Student: The target is thioredoxin domain-containing protein 17, with this sequence: MVIEHNVKGYDEFKTLVGELEQSEKPIFVLFSGGKDENGESWCPYCVTAEPVVHDALSKAPENAHFIHVDVGERSYWKDVNNPFRKDPKTHLVWVPTLLRWNTQKRVDSDRCSKKDLVEMVFEDDE

The starting minibinder is: NLNLEPIFVYYDEDGDIAYVVFRNKDNPDEVYLAILDLIDGEWKLSVFQLVFEEELEDVPGYSDQ

Modelled complex:
């Protein structure tokens, strides 16, 4: 079972992930586009990916952390200077992005809807 | 064992982030994105990942070429 977290925006994400890094448990992060004023997601690939990623959580190590990050509105996301893109530890180019924090394990875009690829992010390397 | 050639480089406005696209010379369908940060005068690799060619339009600077 993973410990699930939901945050919105870069500042909340950085505060939370900084706290969780203290625990030595693996941290997995899904960066996803937010909903507009009508409650509709602006990110179709995120809508498709979220159930695939959530179903794959059963493959994660016991008591790992899983953080769902709402990156905000489409206009904020499209700004190439936003902090999710500039941060050396994230350098996002696409949403959705699923990654294992502080590692090179990540998948993004429509690959986040490919069950086998998503499961590889959650599984330990042998 | 990857035989890579750089095909695109973009530096951000501050000049401290580099986006580099590589093609595998032995398998031209394989394209990689590298993102490097300039830290203490040295370029450090922060991201290295396989990408699809259709995704390159989302790489900063790529569509401006």
């Amino acid at each position: 079972m993973v410990i699930e977290h939901n945050v919105k925006g870069y500042d909340e994400f950085k505060t939370l992930v900084g706290e969780l890094e203290q625990s030595e448990k693996p941290i997995f992060v899904l960066f996803s586009g937010g909903k507009d004023e009508n409650g509709e997601s602006w990110c179709p690939y995120c809508v498709t990916a979220e159930p695939v990623v959530h179903d794959a959580l059963s493959k994660a190590p016991e008591n790992a952390h899983f953080i769902h990050v709402d990156v905000g509105e489409r206009s904020y996301w499209k700004d190439v200077n936003n902090p999710f893109r500039k941060d050396p530890k994230t350098h996002l180019v696409w949403v959705p992005t699923l990654l294992r924090w502080n590692t090179q394990k990540r998948v993004d875009s429509d690959r986040c809807s490919k069950k086998d690829l998503v499961e590889m992010v959650f599984e330990d390397d042998e | 064992n990857l035989n890579l050639e750089p095909i695109f480089v973009y530096y951000d406005e501050d000049g401290d982030i580099a986006y580099v696209v590589f093609r595998n010379k032995d398998n031209p369908d394989e394209v990689y994105l590298a993102i490097l940060d300039l830290i203490d005068g040295e370029w450090k690799l922060s991201v290295f990942q396989l990408v699809f060619e259709e995704e390159l339009e989302d790489v900063p600077g790529y569509s401006d070429q």

All structures and binding changes here are computed predictions, not measurements.

If F48I and S63Q were the only differences from the starting design, would predicted binding remain the same?

Tutor: No, it would increase, making this the working design. Neither the binder's Phe48, on strand 4, nor its loop residue Ser63 had a steady target contact. Ile48 only grazes the target's Gln104 and Gln63 makes no lasting contact, so the contacts hardly explain the gain.

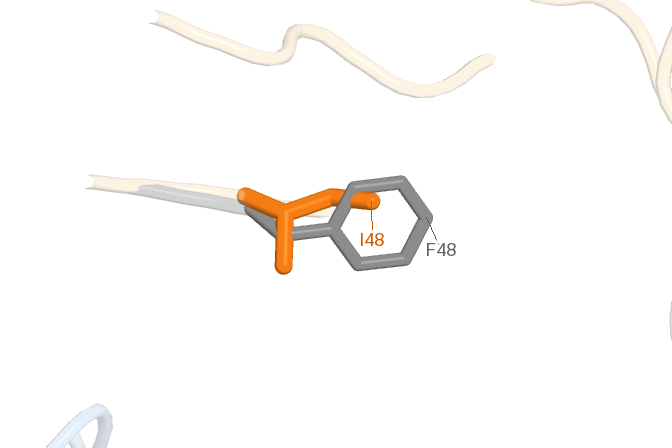
F48I is shown with the old side chain gray and the new one orange; target residues would be blue, but none is near enough. Only one of the repeated predictions is pictured each time, with dashes for its possible hydrogen bonds; some don't hold up in repeat predictions, and the text doesn't count them.

Student: If the binder carried I17G and D58E, would binding get stronger?

Tutor: No, it is predicted to weaken sharply, with no reliable pose, so both are dropped. Ile17, on strand 2, lay against the target's Lys86 and His91, while Asp58, in the helix, hydrogen-bonded to the target's Trp94. Glycine removes a packing side chain and glutamate lengthens a bonding one; either could be responsible.

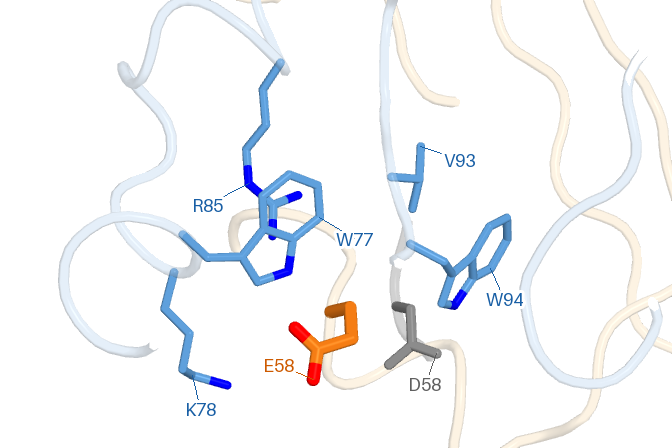
D58E is shown with the target's Trp77, Lys78, Arg85, Val93 and Trp94.

Student: Would you expect S46P and L50I to help the binder engage the target?

Tutor: No, they should hinder it badly; the model finds no convincing pose. On strand 4, Ser46 made a backbone hydrogen bond to the target's Gln104, and Leu50 brushed its Arg111. Proline lacks a backbone NH and may distort the strand, though it is not tested alone.

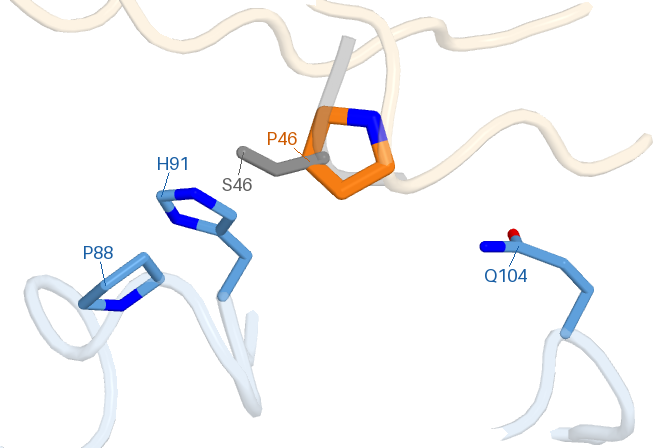
S46P is shown with the target's Pro88, His91 and Gln104.

Student: Compared with the working design, does L50V improve binding?

Tutor: No, predicted binding is on a par, so Leu50 stays. Valine skims the target's Arg111 just as leucine does, suggesting that the extra length contributes little.

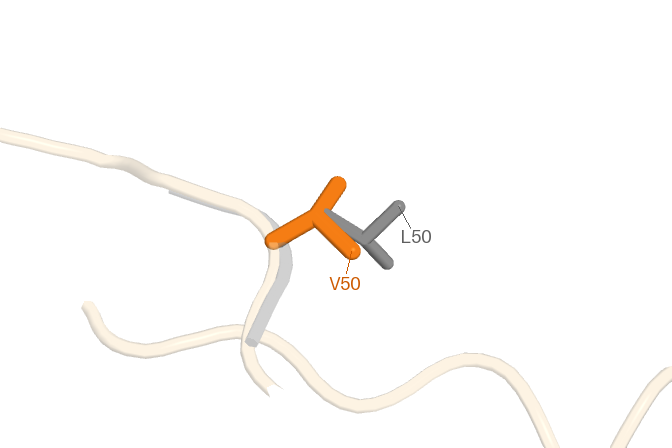
L50V is shown with no target residue close enough to draw.

Student: If E55Q were the only change, would binding remain the same?

Tutor: No, it is predicted to increase greatly, and this becomes the working design. In the binder's helix, Glu55 packed against the target's Trp94 and formed a salt bridge with Arg111, but sat near the negative Asp108 and Asp110. Gln55 keeps the packing and hydrogen-bonds to Asp108 and Arg111. Relieving the repulsion apparently outweighs losing the salt bridge. The binder's Val59 also now meets Trp94, and its Ile48 gains a backbone hydrogen bond to the target's Gln104.

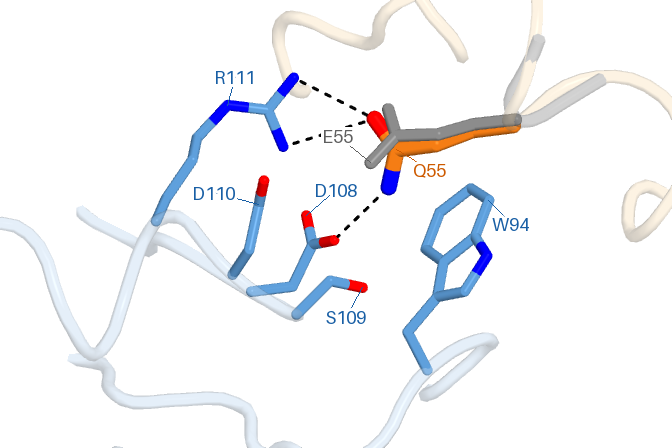
E55Q is shown with the target's Trp94, Asp108, Ser109, Asp110 and Arg111.

Student: If the binder carried L33I and F52N, would binding get stronger?

Tutor: No, predicted binding falls steeply and the pose becomes uncertain, so neither is kept. Leu33, on strand 3, rested on the target's Trp94, and the loop residue Phe52 on its Arg111. Altered branching or the loss of an aromatic face could each spoil that fit.

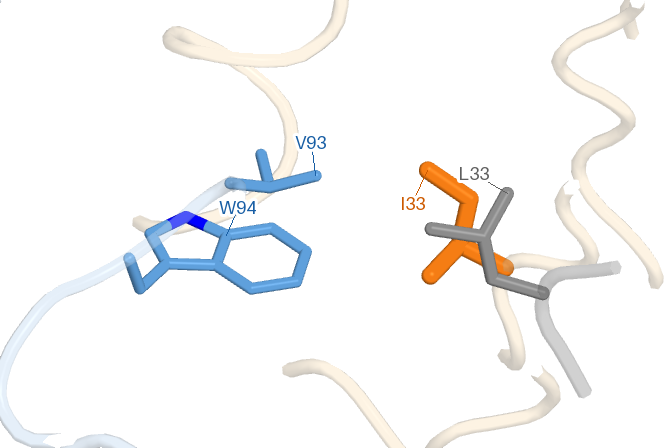
L33I is shown with the target's Val93 and Trp94.

Student: Would you expect P28E to help?

Tutor: No, predicted engagement seems unaffected, and Pro28 stays. Neither proline nor glutamate in this binder loop makes steady contact with the target.

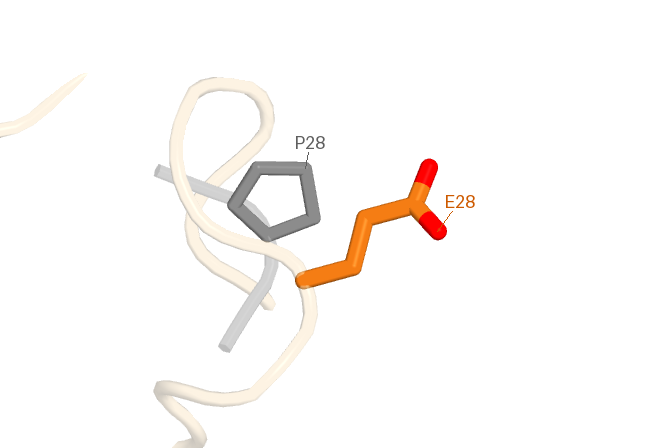
P28E is shown with no target residue nearby.

Student: Does the V51I version bind better than the working design?

Tutor: No, the two are predicted to be about level, so Val51 remains. Both side chains pack against the target's Trp94 from a binder loop, and the extra carbon seems to be tolerated without benefit.

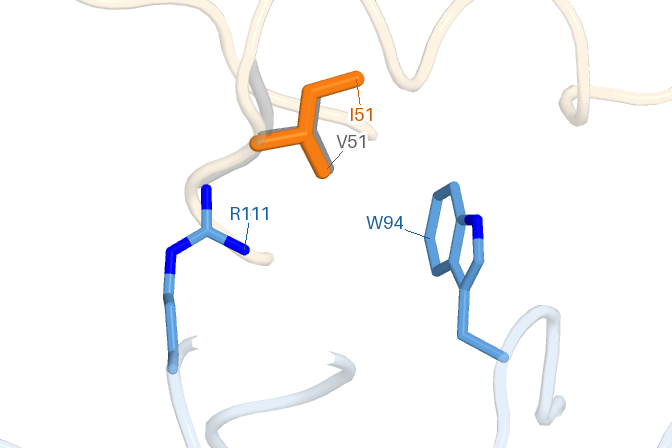
V51I is shown with the target's Trp94 and Arg111.

Student: With D37S and Q55E, would binding remain the same?

Tutor: No, it would drop sharply in the prediction, leaving no dependable pose, and both are discarded. Asp37, on strand 3, touched the target's Pro88 and hydrogen-bonded to His91; serine may be too short for that. Glu55 restores the charge that looked unfavorable earlier. Yet the earlier working design held a pose with Glu55 and differs from this one only at position 37, which implicates Ser37 too.

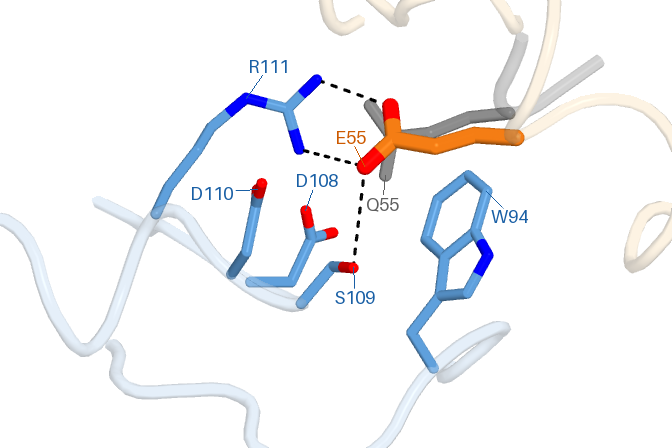
Q55E is shown with the target's Trp94, Asp108, Ser109, Asp110 and Arg111.

Student: If the binder carried K44V, would binding get stronger?

Tutor: No, predicted binding stays about the same, and Lys44 is retained. Although it sits on strand 4, neither residue here contacts the target consistently.

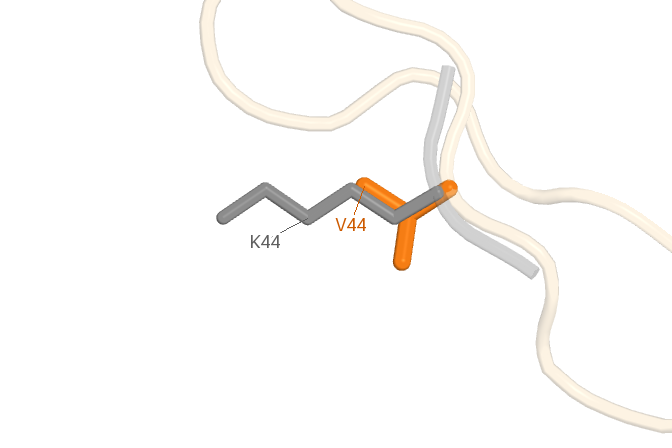
K44V is shown with no target residue within drawing range.

Student: Would you expect L33K and V47T to help?

Tutor: No, they should hinder engagement severely, and with no trustworthy pose, both are set aside. Lysine replaces the binder's hydrophobic contact with the target's Trp94 with a charged side chain. Threonine adds a hydroxyl on strand 4, where Val47 lay against the target's His91 and Arg106. Either added polarity could be costly.

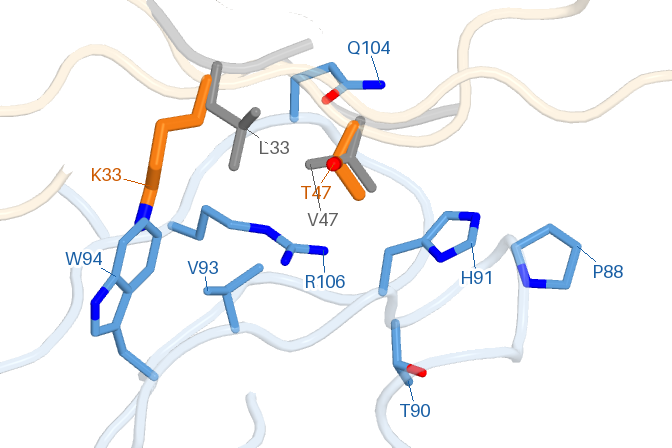
V47T and L33K are laid onto the earlier pose, with target residues including His91, Trp94 and Arg106.

Student: Compared with the working design, does L33I alone improve binding?

Tutor: No, predicted binding declines greatly, again without a reliable pose, so Leu33 stays. Isoleucine is similarly hydrophobic but branches nearer the backbone, so shape probably matters against the target's Trp94. This substitution suffices to explain the earlier loss with F52N, whose own effect remains unknown.

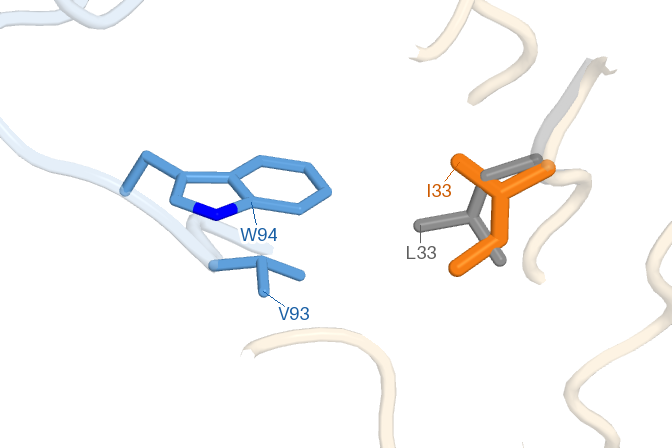
L33I is laid onto the earlier pose beside the target's Val93 and Trp94.

Student: If D12W and Q55R were the only differences, would binding remain the same?

Tutor: No, it is predicted to decrease greatly, and neither is adopted. In a binder loop, Trp12 trades aspartate's salt bridge with the target's Lys86 for packing against Val80 and Lys86. Arg55 still meets the target's Trp94 and bonds to Ser109, but loses the hydrogen bonds to Asp108 and Arg111. The binder's Val59 also leaves Trp94. The loss could arise at either site.

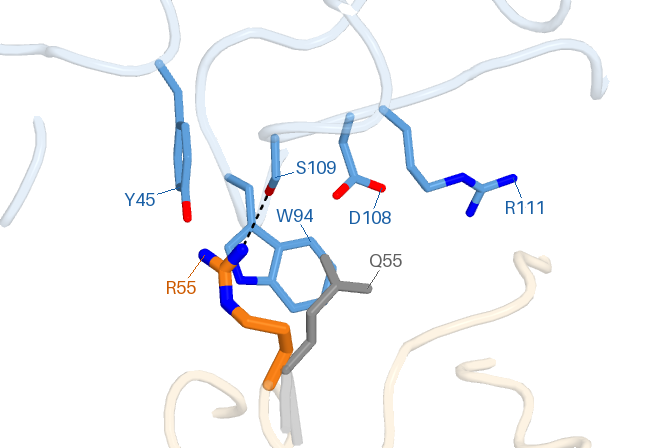
Q55R is shown with the target's Tyr45, Trp94, Asp108, Ser109 and Arg111.

Student: If the binder carried D37Q and V59M, would binding get stronger?

Tutor: No, it would be much weaker in the model, with no settled pose, so both are dropped. Glutamine lengthens and neutralizes the side chain that bonded to the target's His91, while methionine may crowd the spot where the loop residue Val59 met the target's Trp94. Their effects cannot be separated.

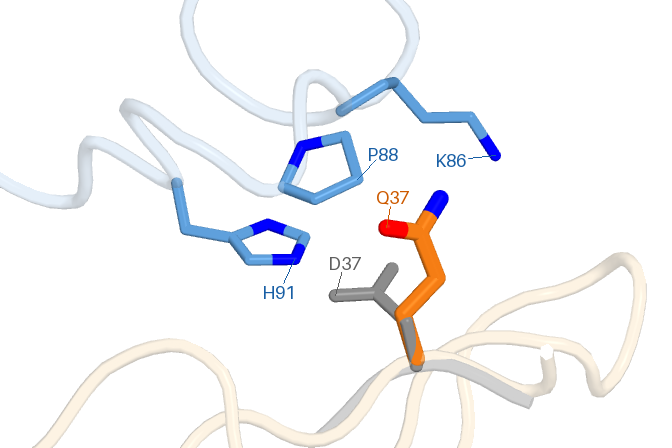
D37Q is laid onto the earlier pose with the target's Lys86, Pro88 and His91.

Student: Would you expect Y10H and L36F to help?

Tutor: Yes, they should help, and both enter the working design. These positions, on strands 1 and 3, have no steady target contact before or after. The binder's Gln49 newly packs against the target's Trp94, so a subtle shift in the sheet is possible, but neither substitution can be credited alone.

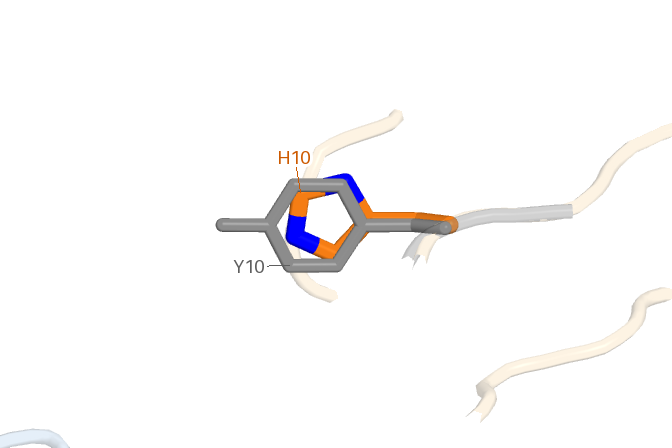
Y10H is shown with no target residue near enough to include.

Student: Does the version with S46W and F52L bind better than the working design?

Tutor: No, predicted binding declines sharply, no convincing pose emerges, and neither is kept. Ser46 sat against the target's Pro88, with its backbone bonded to Gln104, and tryptophan may not fit there. Leucine also removes the aromatic ring that lay on the target's Arg111. Either could be at fault.

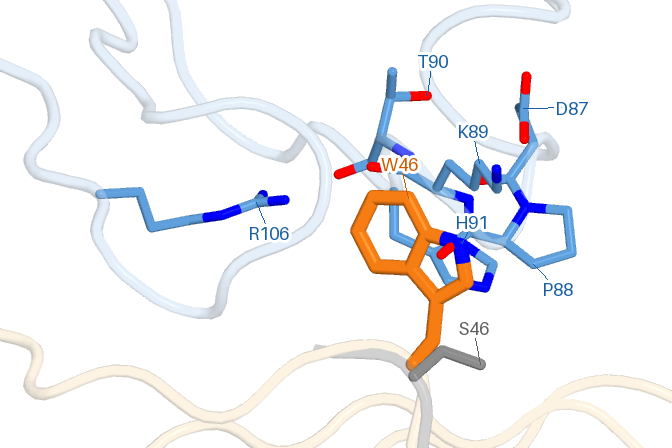
S46W is laid onto the earlier pose, with target residues including Pro88, His91 and Arg106.

Student: Which design comes out best overall?

Tutor: The one carrying Y10H, L36F, F48I, E55Q and S63Q, which has a confidently modelled interface and is predicted to bind far better than the start: NLNLEPIFVHYDEDGDIAYVVFRNKDNPDEVYLAIFDLIDGEWKLSVIQLVFEEQLEDVPGYQDQ

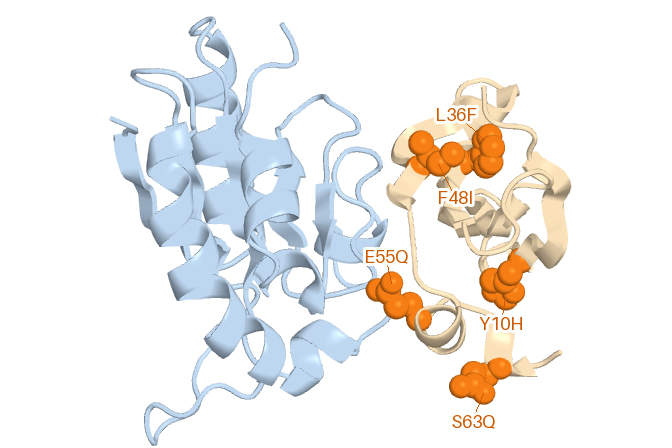
The final complex shows the target in pale blue, the binder in pale orange and the substituted side chains as orange spheres.

Student: What does this target want from a binder?

Tutor: The predictions favor a close fit around the target's Trp94, supplied by the binder's Leu33, Gln49, Val51, Gln55, Asp58 and Val59. Position 33 prefers leucine even to isoleucine, whereas 51 accepts valine or isoleucine. Position 55 does best with neutral glutamine, which in the final model hydrogen-bonds to the target's Asp108, Ser109 and Arg111.

The target's His91 is met by the binder's hydrophobic Ile17, Ile35 and Val47 and a hydrogen bond from Asp37, while its Lys86 pairs with the acidic Asp12 and Asp14. The binder's strand 4 makes backbone hydrogen bonds to the target's Gln104 and Arg111, and Phe52 covers that arginine.

The predictions argue most directly against isoleucine at 33, glutamate at 55 and serine at 37. Glycine at 17, proline or tryptophan at 46, arginine at 55 and losing Asp12 or Phe52 also look risky, though those were only tried alongside other substitutions.